# Reading a Nanobody Interface on a HicA-Family Toxin

The target is a HicA-family addiction module toxin from the Microgenomates group; toxins of this family typically act on RNA and are held in check by a partner antitoxin.

Target sequence: MPKIPIVSAHKLIKVLKKKGFTLDHVSGSHHIFYHPEGKLRASVPVHKGRDLGKGITLSILKDAKITPEEFTKLLSN

The binder is a nanobody, a single antibody domain that reaches its target mainly through three loops, CDR1 to CDR3.

Starting design: QVQLVESGGGLVRPGGSLRLSCAASGSSISDYTMGWYRQAPGKQRELVARITEFRYATYADSVKGRFTISRDNAKNAVYLQMNSLKPEDTAVYYCNARNDIDPSLNYWGQGTQVTVSS

Predicted complex (target, then binder):
Amino acid sequence: MPKIPIVSAHKLIKVLKKKGFTLDHVSGSHHIFYHPEGKLRASVPVHKGRDLGKGITLSILKDAKITPEEFTKLLSN
Amino acid sequence: QVQLVESGGGLVRPGGSLRLSCAASGSSISDYTMGWYRQAPGKQRELVARITEFRYATYADSVKGRFTISRDNAKNAVYLQMNSLKPEDTAVYYCNARNDIDPSLNYWGQGTQVTVSS
């Protein structure tokens, strides 16, 4: 597994938005983000006070076409 | 609480230009996705343009190349430059602020009328 930091939904969403994603809608606990130019979709579970698991974080990054290396760089910005 | 006030609407001939402004107060817009929507009589409100806090902008197909959204976080303001206006752009234009993490934080202005007519 690639090594990535454990992050909150808030921090992951900020990275998605830095890559041009915007919120399309909310379905239950999932915030559905869309990137119109790349026709990409990312579904982020949002639960107050909880960090995302590494597995689900990596799955979201894969759907968003964001590498773990790029993710780490965008977190520090 | 974010309060939004639109201005800059008016009557203009086809091919003309207008610049809409949206002044925000109550809270900073720094963490909000800002947008312009419009509603013509008898039609549903539609997205015109949206700009994130990271200045990534998207546009409805009908306005691409003619309209430009921008934001100035220091002035707590959002703008819509509208060029090459057409009669079908006639509508009430609304400013919107929404938080993509907490969707309950979603605010609208009262709108400004834009009329494009010979």

Numbering runs sequentially along each chain. Both the structures and the binding outcomes here are computed, by a model that scores predicted interfaces, and none has been measured.

How does the starting design sit? CDR2 lies along the target's lysine-rich helix end, where the binder's E53 forms salt bridges with the target's K14 and K17, and F54 lies against K17 and K18. T33 in CDR1 adds a hydrogen bond to K17. CDR2 also reaches the target's T22, G20 and P36. CDR3 covers the neighbouring strands: R98 and D100 both hydrogen-bond to the backbone of L23, and D100 also pairs with K17. Further along, I101 meets H10 and I13, while P103 rests on V26 and H31.

## The lysine helix and the L23 strand

Problem: Two CDR2 positions change together in the mutant T52→N + F54→I. One swaps a small polar side chain for an amide, the other an aromatic ring for a branched aliphatic chain. Does the interface tolerate this?

Solution: The mutant is predicted to bind much more weakly, so the starting design remains the running best. There, T52 touches the target's T22 and F54 covers K17 and K18. The mutant's model settles on no reliable placement, so its new contacts cannot be read. Losing the flat ring over the lysines may contribute, but the two changes are not separated.

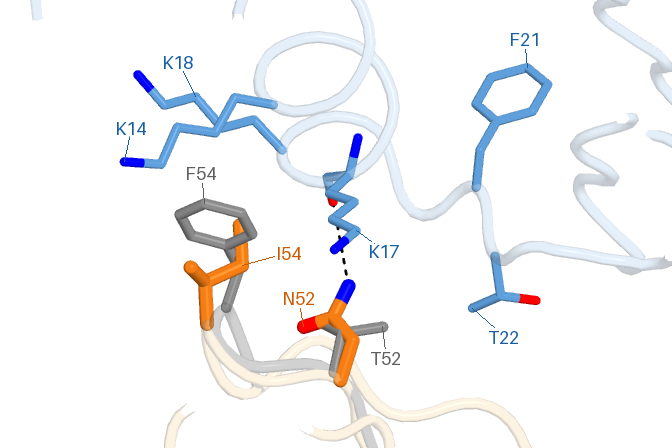
T52→N and F54→I near the target's K14, K17, K18 and T22, with old side chains gray, new ones orange and target residues blue. Here and below, any dashes link polar atoms that lie close in one sampled model; the text goes by what most predictions agree on, which may be fewer bonds.

Problem: Now take F54→Y + D100→L. The first change keeps the ring and adds a hydroxyl; the second replaces a negative charge in CDR3 with a greasy side chain. What does the pair do?

Solution: Predicted binding becomes much worse, and the starting design stays in place. D100 had paired with the target's K17 and hydrogen-bonded to the backbone of L23, and leucine's side chain can do neither. That loss is a likely reason, although the mutant has no dependable pose and this pair alone cannot clear F54→Y of blame.

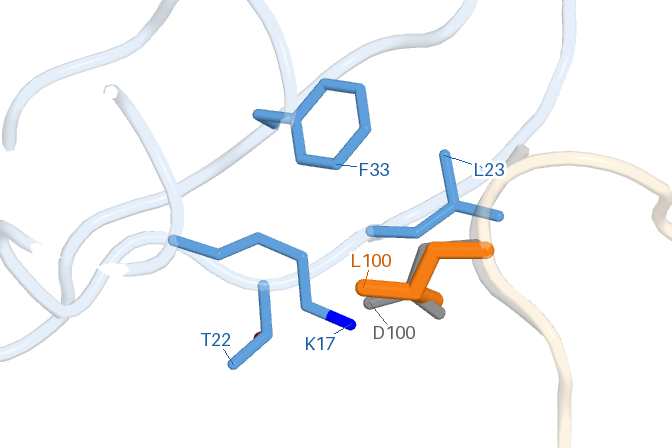
D100→L laid onto the earlier design's pose, beside the target's K17, T22, L23 and F33.

Problem: R98 in CDR3 is long and positively charged. What if R98→F puts an uncharged aromatic ring there?

Solution: This mutant is predicted to bind worse, and the running best is unchanged. R98 had hydrogen-bonded to the backbone of the target's L23 and rested against that residue. Phenylalanine's side chain cannot make that hydrogen bond, which probably hurts; the model gives no trustworthy view of what it does instead.

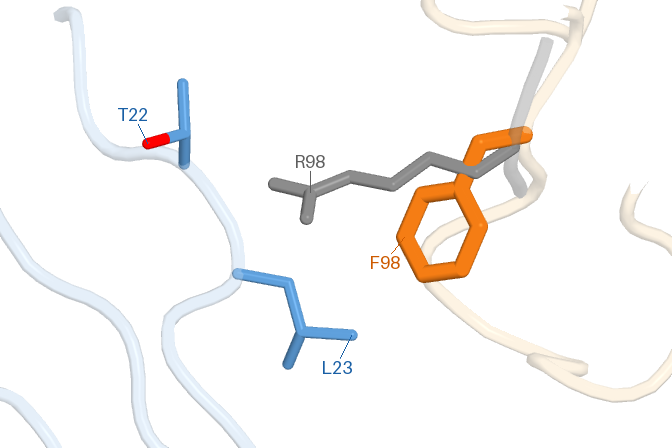
R98→F beside the target's T22 and L23.

Problem: What does F54→Y do by itself, with D100 left alone?

Solution: It is predicted to bind better, and Y54 is carried forward. The new ring covers the target's K17 and K18 just as the old one did, while R50 loses its packing on T22 and R98 its packing on L23. The listed contacts therefore don't explain the gain; tyrosine's added polarity beside charged lysines is a possible reason.

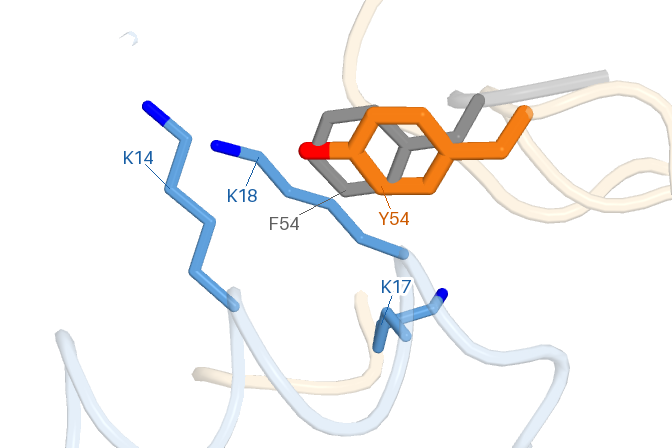
F54→Y over the target's K14, K17 and K18.

## The H10 corner

Problem: D102, near the tip of CDR3, has no steady contact with the target. Would D102→Y, a large aromatic side chain with a hydroxyl, find something to do?

Solution: Yes: the mutant is predicted to bind more tightly, and it becomes the running best. Y102 now packs against the target's H10 and hydrogen-bonds to it. E53 loses its packing on K17 and I101 its packing on I13, so the new aromatic and polar contact plausibly outweighs those losses.

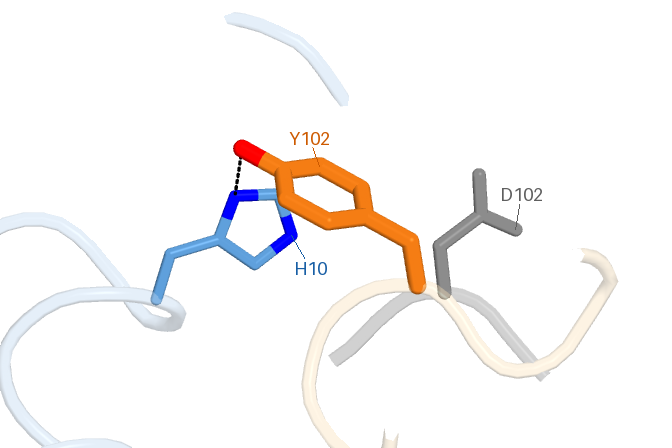
D102→Y beside the target's H10.

Problem: D100→N keeps nearly the same size and shape but removes the negative charge. Is shape enough?

Solution: Not according to the model, which predicts much weaker binding; D100 is kept. In the running best it pairs with the target's K17 and hydrogen-bonds to T22 and to the backbone of L23. Asparagine cannot form the salt bridge, a likely cause of the drop, though no reliable pose shows what remains.

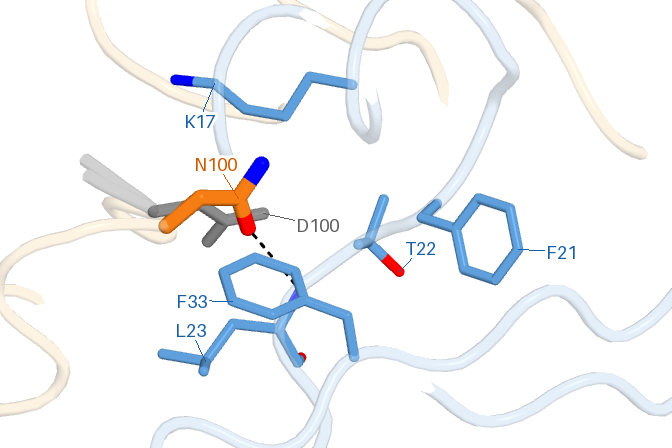
D100→N beside the target's K17, T22, L23 and F33.

Problem: I101→P + Y102→W alters two neighbours in CDR3, bringing in a rigid proline and a larger aromatic ring. Can the loop still serve this corner?

Solution: The pair is predicted to bind far worse, and neither change is kept. Before, I101 packed on the target's H10 and K14, and Y102 both packed on H10 and hydrogen-bonded to it. Proline's stiffness may disturb the loop, but the mutant lacks a confident placement and the test cannot say which change does the damage.

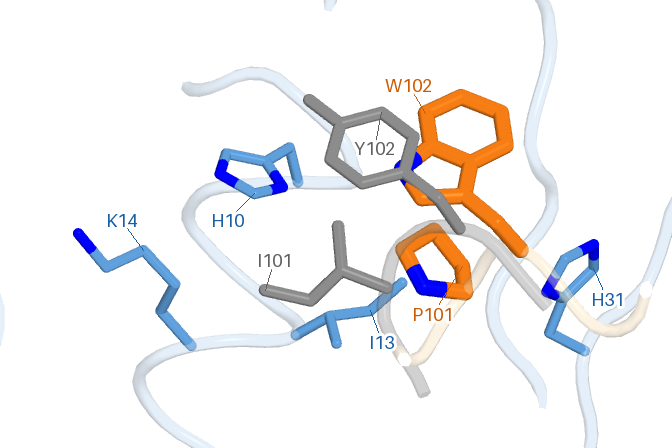
I101→P and Y102→W near the target's H10, I13, K14 and H31.

## The G20 turn and the strand face

Problem: Y56→H in CDR2 trades one aromatic ring for a smaller, more polar one, while P103→L in CDR3 trades a compact ring for a flexible chain. What follows from Y56→H + P103→L?

Solution: Much weaker binding is predicted, so both original residues stay. H56 still hydrogen-bonds to target backbone, but at K17 rather than K18, and it loses its packing on K19. L103 exchanges L23 for V26 while keeping H31. Elsewhere, D100 loses its hydrogen bond to the backbone of L23 and Y102 no longer packs on H10. The whole contact pattern has shifted, and the blame cannot be divided.

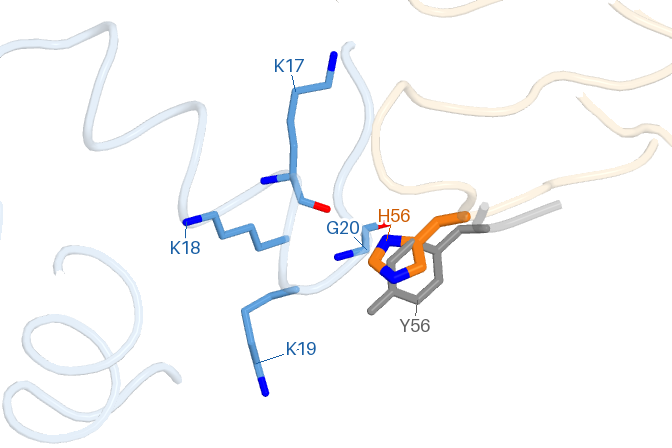
Y56→H beside the target's K17, K18, K19 and G20.

Problem: What if position 103 changes alone, to a bulky aromatic, in P103→Y?

Solution: The mutant is predicted to bind much worse, and P103 remains. The proline had packed on the target's L23 and H31; Y103 packs on V26 instead. Y102 also loses its packing on H10, and new contacts from E53, Y56 and I101 do not make up for it. Tyrosine's bulk is probably a poor fit for this spot.

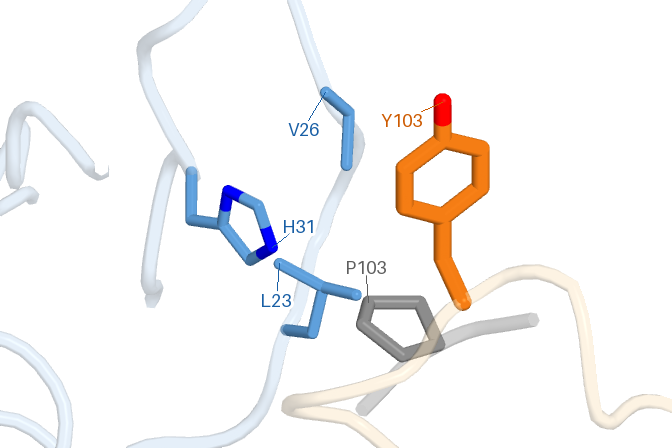
P103→Y near the target's L23, V26 and H31.

Problem: Phenylalanine removed the charge at position 98. Would R98→K, which keeps it, do the job of arginine?

Solution: No; predicted binding falls sharply, and R98 holds its place. K98 packs on the target's L23 but loses the hydrogen bond to its backbone, even as R50 gains contacts with T22. Positive charge alone seems insufficient here, and the lost hydrogen bond is the likelier reason.

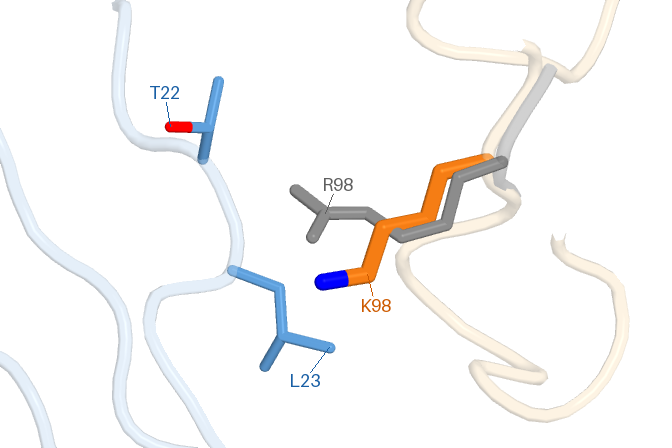
R98→K beside the target's T22 and L23.

## Back to the helix, and the charge at K17

Problem: Y54→F + I101→L makes two modest changes: one removes a hydroxyl, the other reshapes an aliphatic chain. Are they harmless?

Solution: Together they are predicted to bind worse, and the running best stands. F54 still covers the target's K17 and K18, and L101 packs on H10 and I13 in place of H10 and K14. Y56 loses K19, while R50 and E53 gain packing. These contacts don't account for the result, nor do they show which change matters.

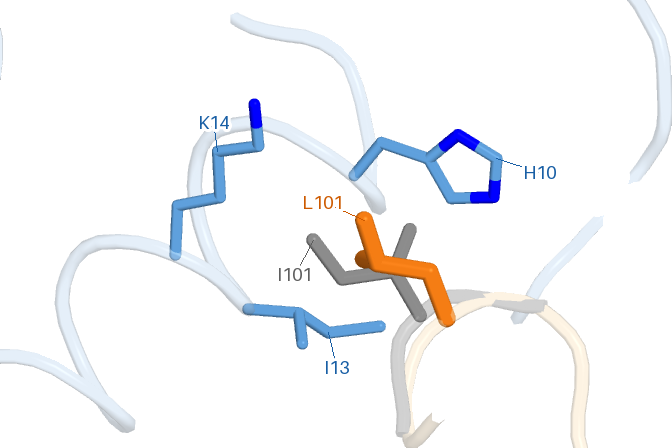
I101→L beside the target's H10, I13 and K14.

Problem: Does position 101 need a greasy side chain at all? Try I101→S, small and polar.

Solution: Binding is predicted to weaken, and I101 stays. S101 keeps its packing on the target's H10, and its backbone adds a hydrogen bond there, but the contact with K14 goes. Serine offers less nonpolar surface than isoleucine, which may explain the loss.

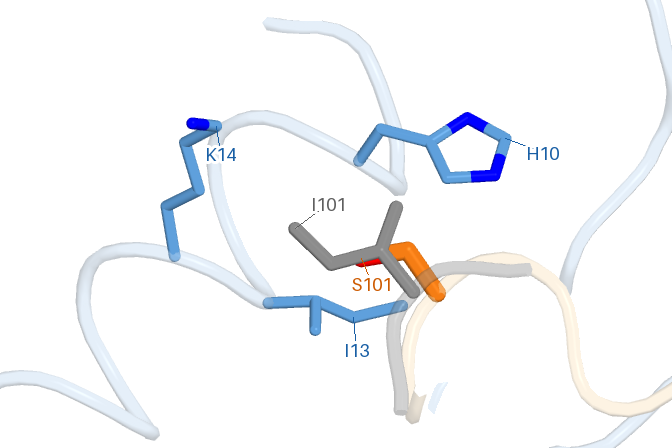
I101→S beside the target's H10, I13 and K14.

Problem: D100→E preserves the negative charge on a longer side chain. Does the extra length matter?

Solution: The mutant is predicted to bind worse, so aspartate is retained. E100 keeps the salt bridge with the target's K17 and the hydrogen bonds to T22 and the L23 backbone, and even packs on T22. Yet R98 loses its own hydrogen bond to L23. The longer acid may crowd its neighbour.

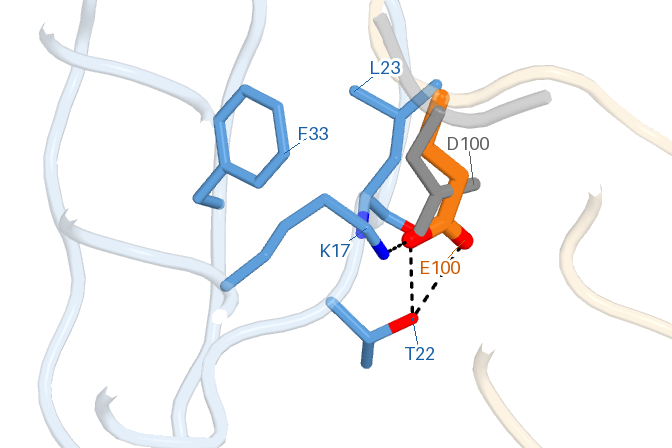
D100→E beside the target's K17, T22, L23 and F33.

## T22 and the P36 loop

Problem: In the running best, R50 in CDR2 makes only marginal contact with the target. Can R50→T replace it with something short and neutral?

Solution: The model says no, predicting much weaker binding, and R50 is kept. T50 has no steady target contact, and R98 loses its hydrogen bond to the backbone of the target's L23. Arginine's size or charge may help support this region, but its slight direct contact doesn't explain so large a drop.

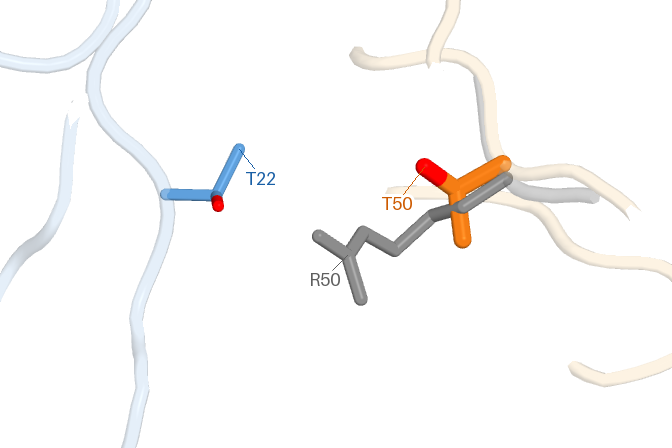
R50→T beside the target's T22.

Problem: R55→N + T58→Y changes two more CDR2 positions, one losing its charge and the other gaining a large aromatic side chain. What do they bring?

Solution: The pair is predicted to bind far better, and both changes join the running best. T58 had touched only the target's P36; Y58 packs on T22, P36 and E37 and hydrogen-bonds to the backbone of G20. Position 55 has no steady contact before or after. The broader reach of Y58 is the likely source, though R55→N is never tested alone.

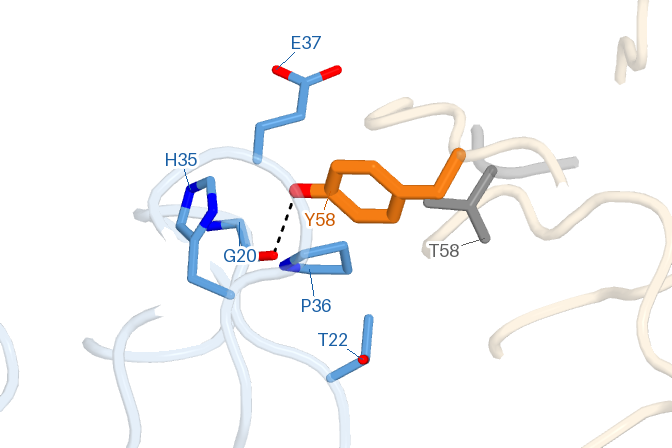
T58→Y among the target's G20, T22, H35, P36 and E37.

Problem: One more question for position 100: what happens if its charge is reversed, in D100→R?

Solution: Predicted binding is much worse, and D100 stays. The aspartate had paired with the target's K17 and hydrogen-bonded to the backbone of L23. Arginine would place positive charge near positive charge, a probable source of repulsion, although the mutant yields no confident pose.

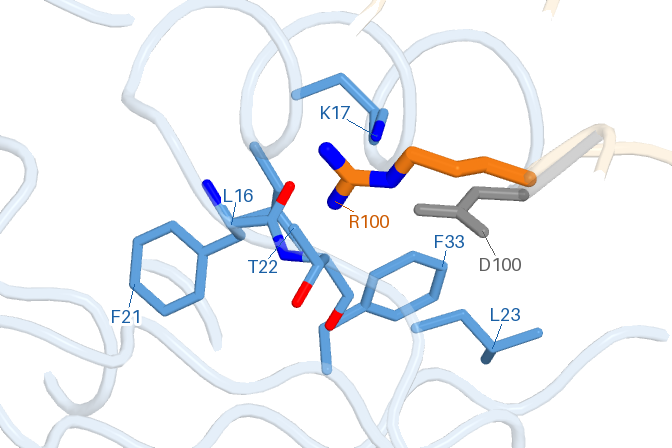
D100→R laid onto the earlier design's pose, near the target's K17, T22, L23 and F33.

## The whole interface

The overall best is the running best with Y54, N55, Y58 and Y102, and it is predicted to bind far better than the starting design.

Final design: QVQLVESGGGLVRPGGSLRLSCAASGSSISDYTMGWYRQAPGKQRELVARITEYNYAYYADSVKGRFTISRDNAKNAVYLQMNSLKPEDTAVYYCNARNDIYPSLNYWGQGTQVTVSS

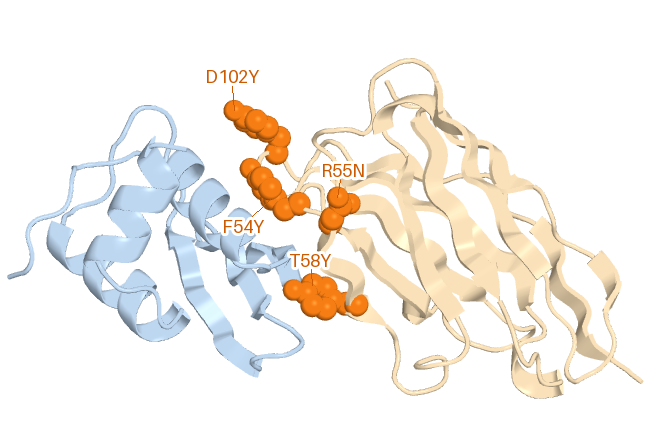
The whole final complex, with the target pale blue, the binder pale orange, and the side chains that differ from the start as orange spheres.

What does this target want from a binder? The predictions favor a compact negative charge at position 100, facing the target's K17 and the L23 backbone: removing, reversing or lengthening it all cost predicted binding. E53 also pairs with K17, but it is never varied. At 98 they favor arginine, which hydrogen-bonds to the L23 backbone where phenylalanine and lysine fall short.

Over K17 and K18, an aromatic side chain suits position 54. Tyrosine beats phenylalanine when tested alone; the later return to phenylalanine also scores worse, but alongside another change. Tyrosine at 102 serves H10, and tyrosine at 58 probably serves G20, T22, P36 and E37, with the part played by N55 left open.

Keep isoleucine at 101, where serine is predicted to be worse and the proline and leucine tests are mixed with other changes. Keep proline at 103, avoiding tyrosine and, less certainly, leucine. Keep arginine at 50 too, even though its contacts don't show why it matters so much.